# Recognizing a T9SS C-terminal target domain with a nanobody

An exposed protein surface asks a binder to cover greasy side chains while accommodating the polar groups beside them. This site, on a T9SS C-terminal target domain-containing protein from Ignavibacteria, spread leucine, isoleucine and aromatic residues across strands and loops, next to a positively charged lysine.

Target sequence: MQFEFALEQNYPNPFNPVTTINFTLPNVGTTHELSQQAKLTVYNLLGQEVRTLVNEAKPAGSYQIQFDASDLPSGIYFYSLTYGNHIQTRKLALLK

Starting nanobody: QVQLVESGGRLVQTGGSLRLSCAASGDTFSVDVYGWFRQAPGKEREFVAAIDGDDGRAYYADSVAGRFTISRDNAKNTVALQMNSLKPEDTAIYYCAAFIPERWGKFQIYWGQGTQVTVSS

Backbone model:
């Protein structure tokens, strides 16, 4: 199966205090069994990492994770996905 | 490129009010979030308030919620921070910031020069 790199908008957004992030990692070479490091990180508005949600080798595919922000204050955050040369960042809003 | 200029910082008494203004110029249509931050002597810069450029929703640090209000003024590329019920612990240099998405998925942060707020007992 062919996968394209995509970082979806979290749902729900705004959220309190749990949201779901879906993302898709593309094929590496000609087979989806090959893996590269996937990193999904949440940053505050000062650019500081407040959470690492994913930091491991992953093959191509579709993934879903939950982000529990119960220990974070209300506000706007950025979440960024990297995989090889691919990068995408989106904003999310925590409303407690 | 966005340029930000803060104004309105001054000395006020405890319990007083003060309005800060931030004039934005340049590529302001690309700004995704405007924010106010502050830095007291010997402390790290901390978040105060933010306004989402898309939906206009405002967010506040717990320490200022209910006392401060961030707003955009009549689409004149101005962001304001109305500060009520000021306390000595609000004493700091206040910075305006603008967050612009970059082509490769990162955000660029632009800062103003800061404006000093001093709250005396």
């Amino acid at each position: 199966m062919q996968f394209e790199f995509a970082l979806e908008q979290n749902y729900p957004n705004p959220f309190n205090p749990v949201t779901t992030i879906n993302f898709t990692l593309p094929n590496v070479g000609t087979t989806h069994e090959l893996s590269q490091q996937a990193k999904l990180t949440v940053y505050n508005l000062l650019g500081q990492e407040v959470r690492t949600l994913v930091n491991e080798a992953k093959p191509a595919g579709s993934y879903q994770i939950q982000f529990d922000a119960s220990d974070l204050p209300s506000g706007i955050y950025f979440y960024s996905l990297t995989y090889g040369n691919h990068i995408q960042t989106r904003k999310l809003a925590l409303l407690k | 490129q966005v340029q930000l200029v803060e104004s309105g910082g001054r000395l006020v008494q405890t319990g007083g009010s003060l309005r800060l203004s931030c004039a934005a110029s340049g590529d302001t249509f690309s700004v995704d979030v405007y924010g106010w931050f502050r830095q007291a002597p010997g402390k790290e810069r901390e978040f105060v308030a933010a306004i989402d450029g898309d939906d206009g929703r405002a967010y506040y640090a717990d320490s200022v919620a209910g006392r401060f209000t961030i707003s955009r003024d009549n689409a004149k590329n101005t962001v304001a921070l109305q500060m009520n019920s000021l306390k000595p612990e609000d004493t700091a240099i206040y910075y305006c910031a603008a967050f612009i998405p970059e082509r490769w998925g990162k955000f660029q942060i632009y800062w103003g020069q800061g404006t000093q707020v001093t709250v005396s007992s």

Numbering is sequential along each chain, not by an antibody scheme. Structures and outcomes were computed, not measured, with binding changes reflecting how a prediction model judged each interface. Each step modified the working design, the best so far, and was compared with it.

## 1. Asp52Arg

Asp52Arg, in CDR2, scored far below the starting design. The aspartate had joined binder Asp32 and Asp54 in forming salt bridges to target Lys91. The variant could not be placed reliably, plausibly because a long, positive side chain now faced the lysine.

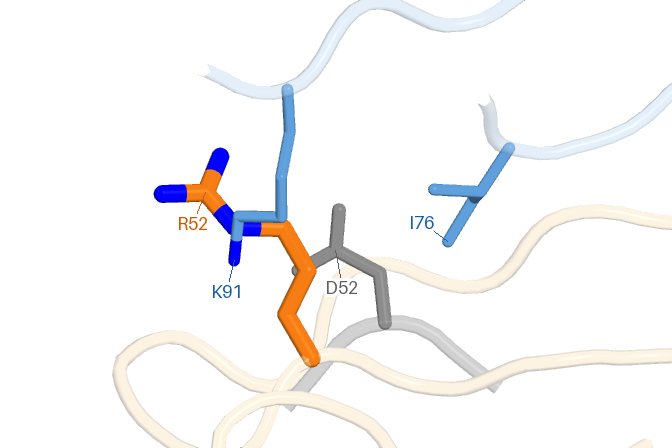
Asp52Arg near target Ile76 and Lys91, with the old side chain gray, the new one orange and target residues blue. These views use one predicted model apiece and draw its polar contacts as dashes; some don't hold up in repeat predictions, and the text doesn't count them.

## 2. Phe99Val

Phe99Val, in CDR3, scored level with the working design and was not retained. The ring had touched target Leu45 and Phe78, whereas valine reached only Phe78. Binder Val33 picked up Leu45, perhaps compensating.

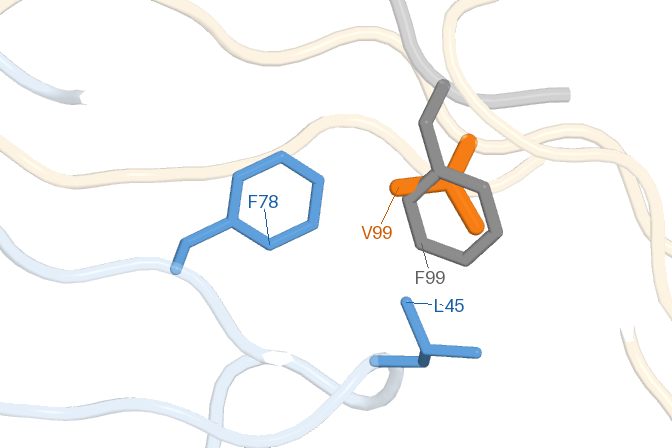
Phe99Val beside target Leu45 and Phe78.

## 3. Asp52Leu and Phe107Tyr

Together, Asp52Leu and Phe107Tyr underperformed severely in silico. Leucine lay against target Ile76 and Lys91 but could form no salt bridge, and binder Asp54 lost its bridge too. In CDR3, tyrosine kept the phenylalanine's contact with target Phe78 but not Thr89. Weaker charge pairing was a likely contributor, though the two effects could not be separated.

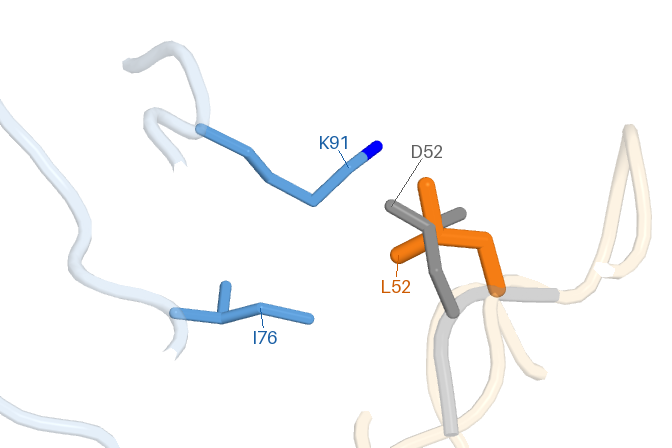
Asp52Leu beside target Ile76 and Lys91.

## 4. Val33Tyr

The CDR1 substitution Val33Tyr scored far below the working design. Valine had rested against target Ile76, and with tyrosine the model found no dependable binding arrangement. The position probably lacked room for a large ring.

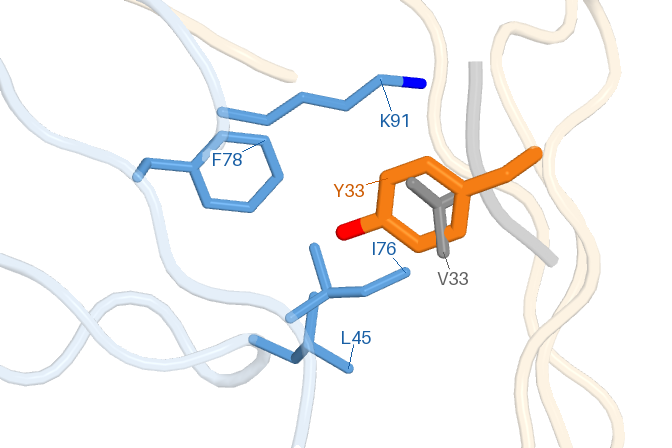
Val33Tyr among target Leu45, Ile76, Phe78 and Lys91.

## 5. Gly105Leu

Gly105Leu, in CDR3, made no appreciable difference in silico and was set aside. Glycine's backbone had hydrogen-bonded to target Thr89, while leucine only grazed Thr89 and Ile87. Binder Lys106 gained a backbone hydrogen bond to Thr89, suggesting that the loop could hold this strand in another way.

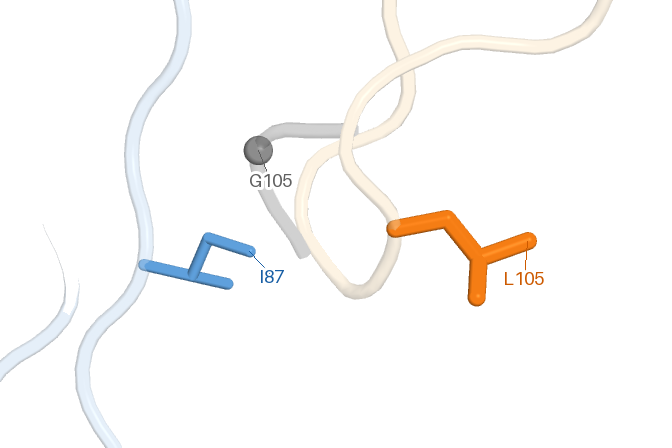
Gly105Leu near target Ile87, with the old binder laid onto the new pose.

## 6. Asp52Gly and Phe99Ser

Combining Asp52Gly with Phe99Ser gave a variant that scored far below the working design. It removed both the carboxylate paired with target Lys91 and the ring covering target Leu45 and Phe78. No reliable complex emerged, and either loss could have been responsible.

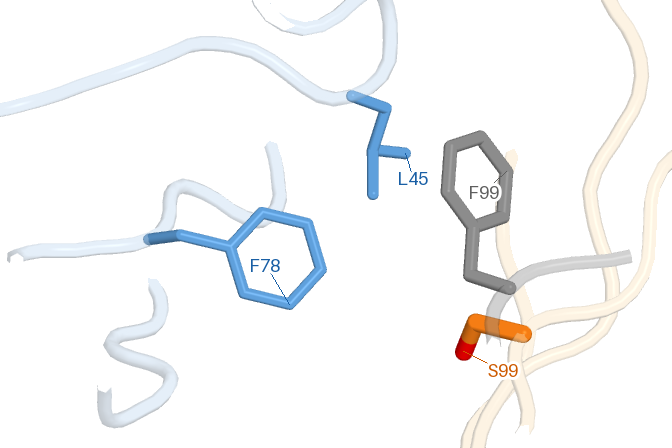
Phe99Ser near target Leu45 and Phe78.

## 7. Tyr59Ala

With Tyr59Ala, in CDR2, the nanobody underperformed by a wide margin in silico. Tyrosine had spanned target Gly75, Ile76, Ala93 and Leu95, but alanine touched only Gly75. The broad ring apparently covered a nonpolar patch that a methyl group could not.

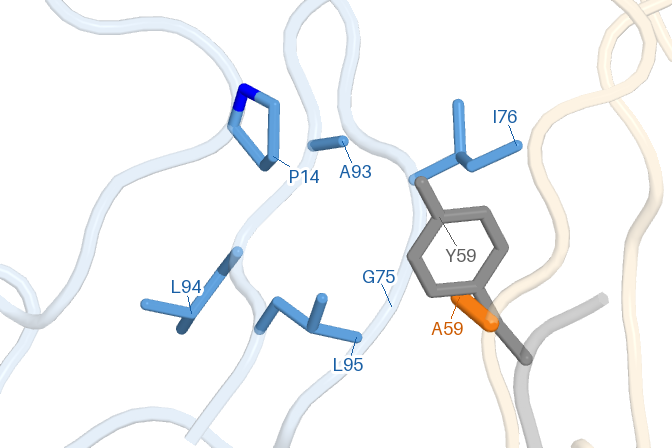
Tyr59Ala with target Gly75, Ile76, Ala93 and Leu95.

## 8. Ala50Tyr and Phe107Tyr

Ala50Tyr and Phe107Tyr jointly scored far below the working design. Ala50, in CDR2, had just brushed target Leu45 and Ile76, while Phe107 had met target Phe78 and Thr89. The variant's placement was uncertain. Crowding at position 50 was plausible, but so was a penalty from Tyr107, which was never tested alone.

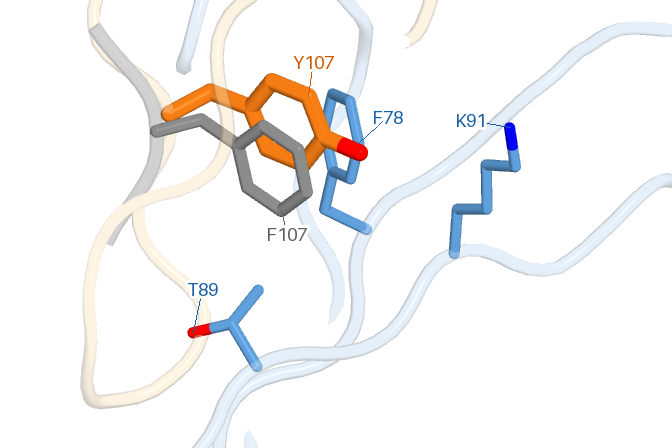
Phe107Tyr near target Phe78, Thr89 and Lys91, with the variant laid onto the earlier design's pose.

## 9. Phe107Trp

Phe107Trp outperformed the working design in silico and was carried forward. The indole kept the contact with target Phe78 and exchanged Thr89 for Tyr43, while binder Val33 gained target Leu45. A wider ring seemed well suited to meeting two aromatic side chains at once.

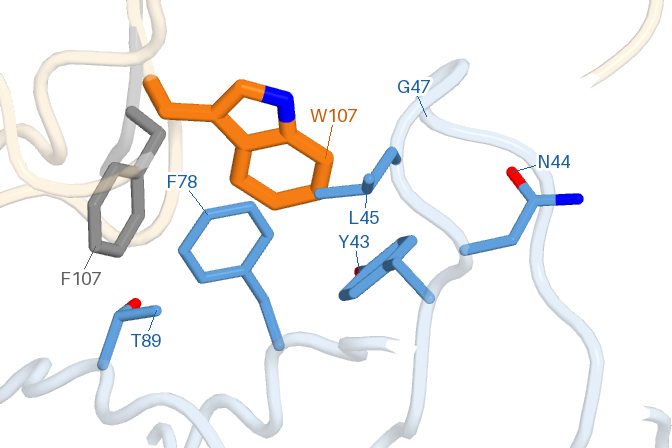
Phe107Trp among target Tyr43, Phe78 and Thr89.

## 10. Pro101Ile

Pro101Ile, in CDR3, scored above the working design and joined Trp107 in it. Proline had made no consistent contact, whereas isoleucine lay against target Phe78, Thr89, Arg90 and Lys91. Binder Val33 also reached Phe78. The branched hydrocarbon probably filled unused space, outweighing the loss of binder Asp32's salt bridge to Lys91.

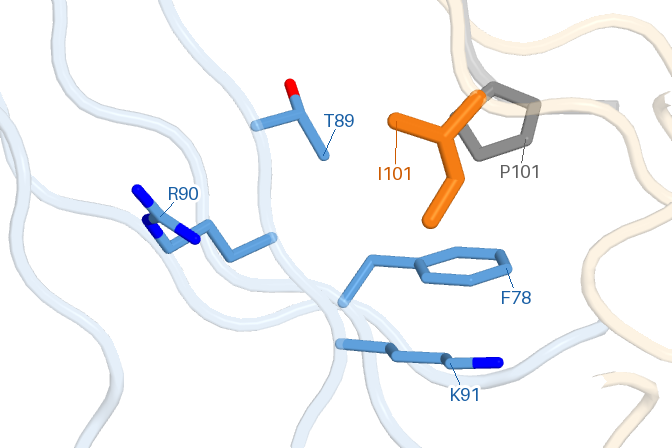
Pro101Ile with target Phe78, Thr89, Arg90 and Lys91.

## 11. Trp104Ser

Trp104Ser, in CDR3, scored on a par with the working design, which stayed unchanged. Both side chains merely skimmed target Ile87, so the large ring appeared to contribute little in this setting.

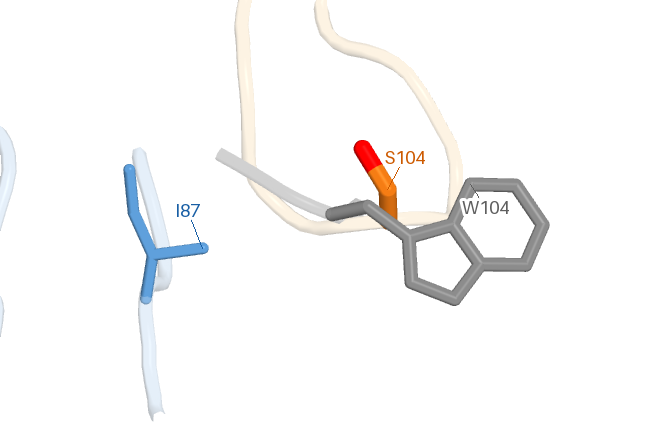
Trp104Ser near target Ile87.

## 12. Tyr59Arg

Tyr59Arg underperformed the working design in silico. Arginine still touched target Gly75 and Ile76 but gave up Ala93 and Leu95, and new CDR3 contacts did not make up the difference. Its slender, charged side chain was presumably a poor substitute for a flat ring on this patch.

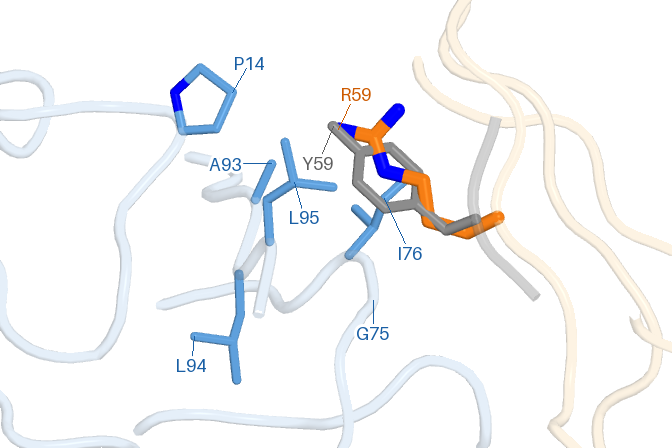
Tyr59Arg with target Gly75, Ile76, Ala93 and Leu95.

## 13. Arg57Met and Ile101Ala

The pair Arg57Met and Ile101Ala scored below the working design. In CDR2, arginine had rested on target Pro14 and Leu95, while methionine only glanced off Leu95. Alanine kept target Phe78 but lost isoleucine's reach to Thr89, Arg90 and Lys91. Both positions shed packing, so neither could be singled out.

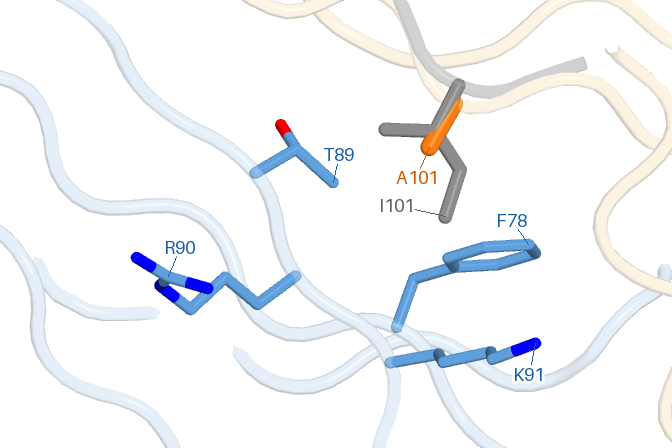
Ile101Ala with target Phe78, Thr89, Arg90 and Lys91.

## 14. Arg103Leu

Arg103Leu, in CDR3, was effectively neutral in silico and was not adopted. Arginine had scarcely reached target Ile87, and leucine made no lasting contact. Added hydrophobicity apparently offered nothing without a surface to bury it against.

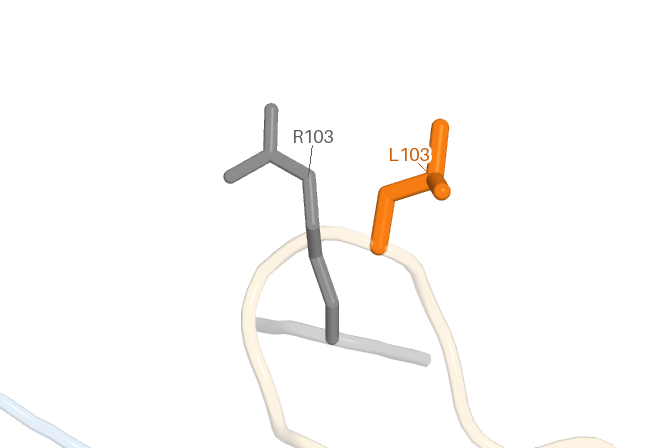
Arg103Leu, with no target residue close enough to be drawn.

## 15. Gly105Leu

Gly105Leu, now alongside Ile101 and Trp107, scored about even with the working design and was again left out. Glycine's backbone hydrogen bond to target Thr89 gave way to slight contact with Ile87 and Thr89. Binder Lys106 gained target Tyr43, possibly offsetting the loss.

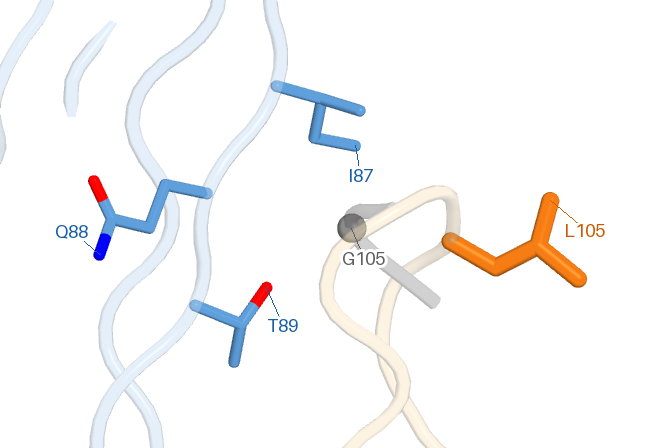
Gly105Leu near target Ile87, Gln88 and Thr89.

## 16. Phe99His and Lys106Gly

Phe99His with Lys106Gly outperformed the working design in silico, and both were kept. Histidine preserved the packing against target Leu45 and Phe78 and added a hydrogen bond to the Leu45 backbone, which phenylalanine's ring cannot form. In CDR3, Lys106 had lacked a stable partner in the working design, and glycine lightly touched target Ile87 and Thr89. The new bond, a more flexible loop or both could have explained the gain.

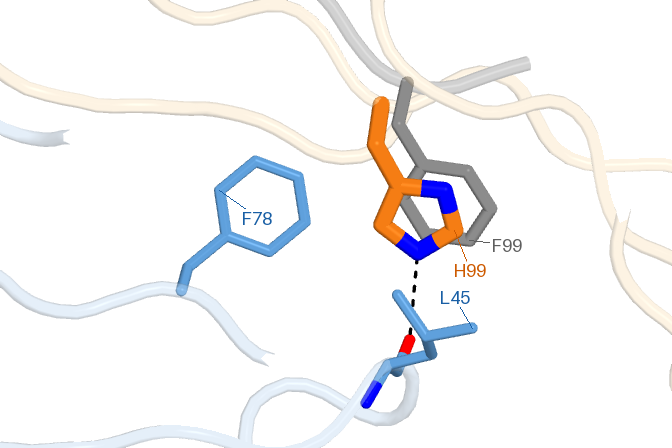
Phe99His beside target Leu45 and Phe78.

## 17. Ile101Gln and Gly105Ile

Ile101Gln with Gly105Ile scored far below the working design. Glutamine hydrogen-bonded to the backbone of target Thr89 but lost isoleucine's packing against Phe78, Thr89 and Arg90. Ile105 made no persistent contact, forfeiting glycine's backbone bonds to Thr89. Leucine had been tolerated at 105, which cast suspicion on position 101, although isoleucine's branching near the backbone might also have strained the loop.

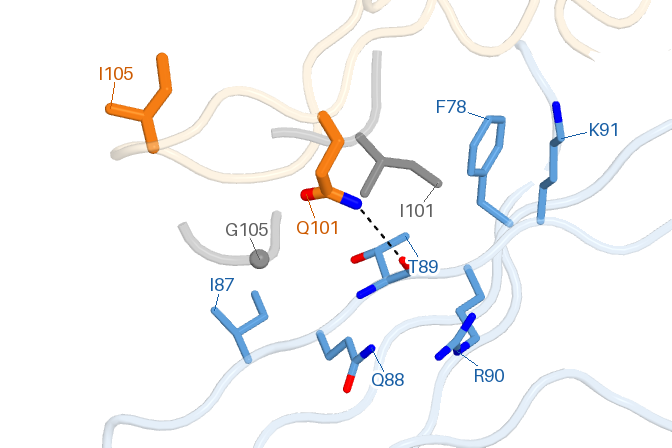
Ile101Gln and Gly105Ile with target Phe78, Ile87, Thr89 and Arg90.

## What the target wants from a binder

The best design came from step 16 and carried Phe99His, Pro101Ile, Lys106Gly and Phe107Trp, all in CDR3. It scored far above the starting nanobody, with a confidently predicted interface.

Final nanobody: QVQLVESGGRLVQTGGSLRLSCAASGDTFSVDVYGWFRQAPGKEREFVAAIDGDDGRAYYADSVAGRFTISRDNAKNTVALQMNSLKPEDTAIYYCAAHIIERWGGWQIYWGQGTQVTVSS

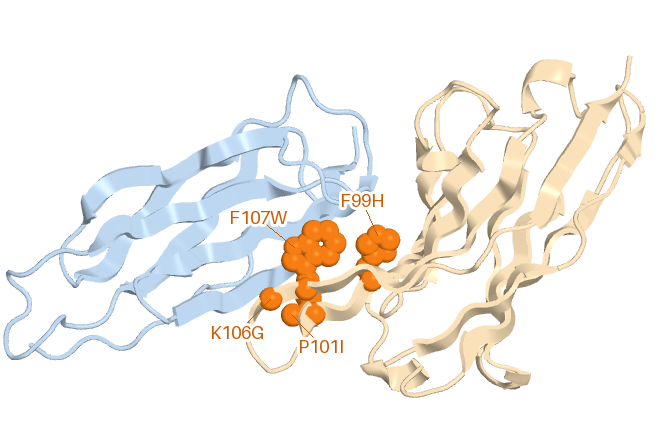
The final complex, with the target pale blue, the binder pale orange and side chains that differ from the start as orange spheres.

The predictions favored close coverage of the nonpolar surface around target Phe78. That meant a broad aromatic ring at binder 107, reaching target Tyr43, and a branched hydrocarbon at 101. Histidine at 99 combined packing with a hydrogen bond to the target's backbone, though its benefit was seen only together with Gly106.

The predictions also favored keeping binder Asp52, paired alongside Asp54 with target Lys91, a compact Val33 against target Ile76, and Tyr59 across the patch extending to target Leu95. Framework Phe37 and Phe47 covered target Leu45. Binder positions 103 to 105 tolerated the single substitutions tried but gained nothing from them.

The clearest things to avoid were a positive charge at 52, a bulky ring at 33, and a small or charged replacement for Tyr59. Tyrosine at 50 or 107, and small or polar residues at 101, underperformed only in combinations and remained less certain liabilities.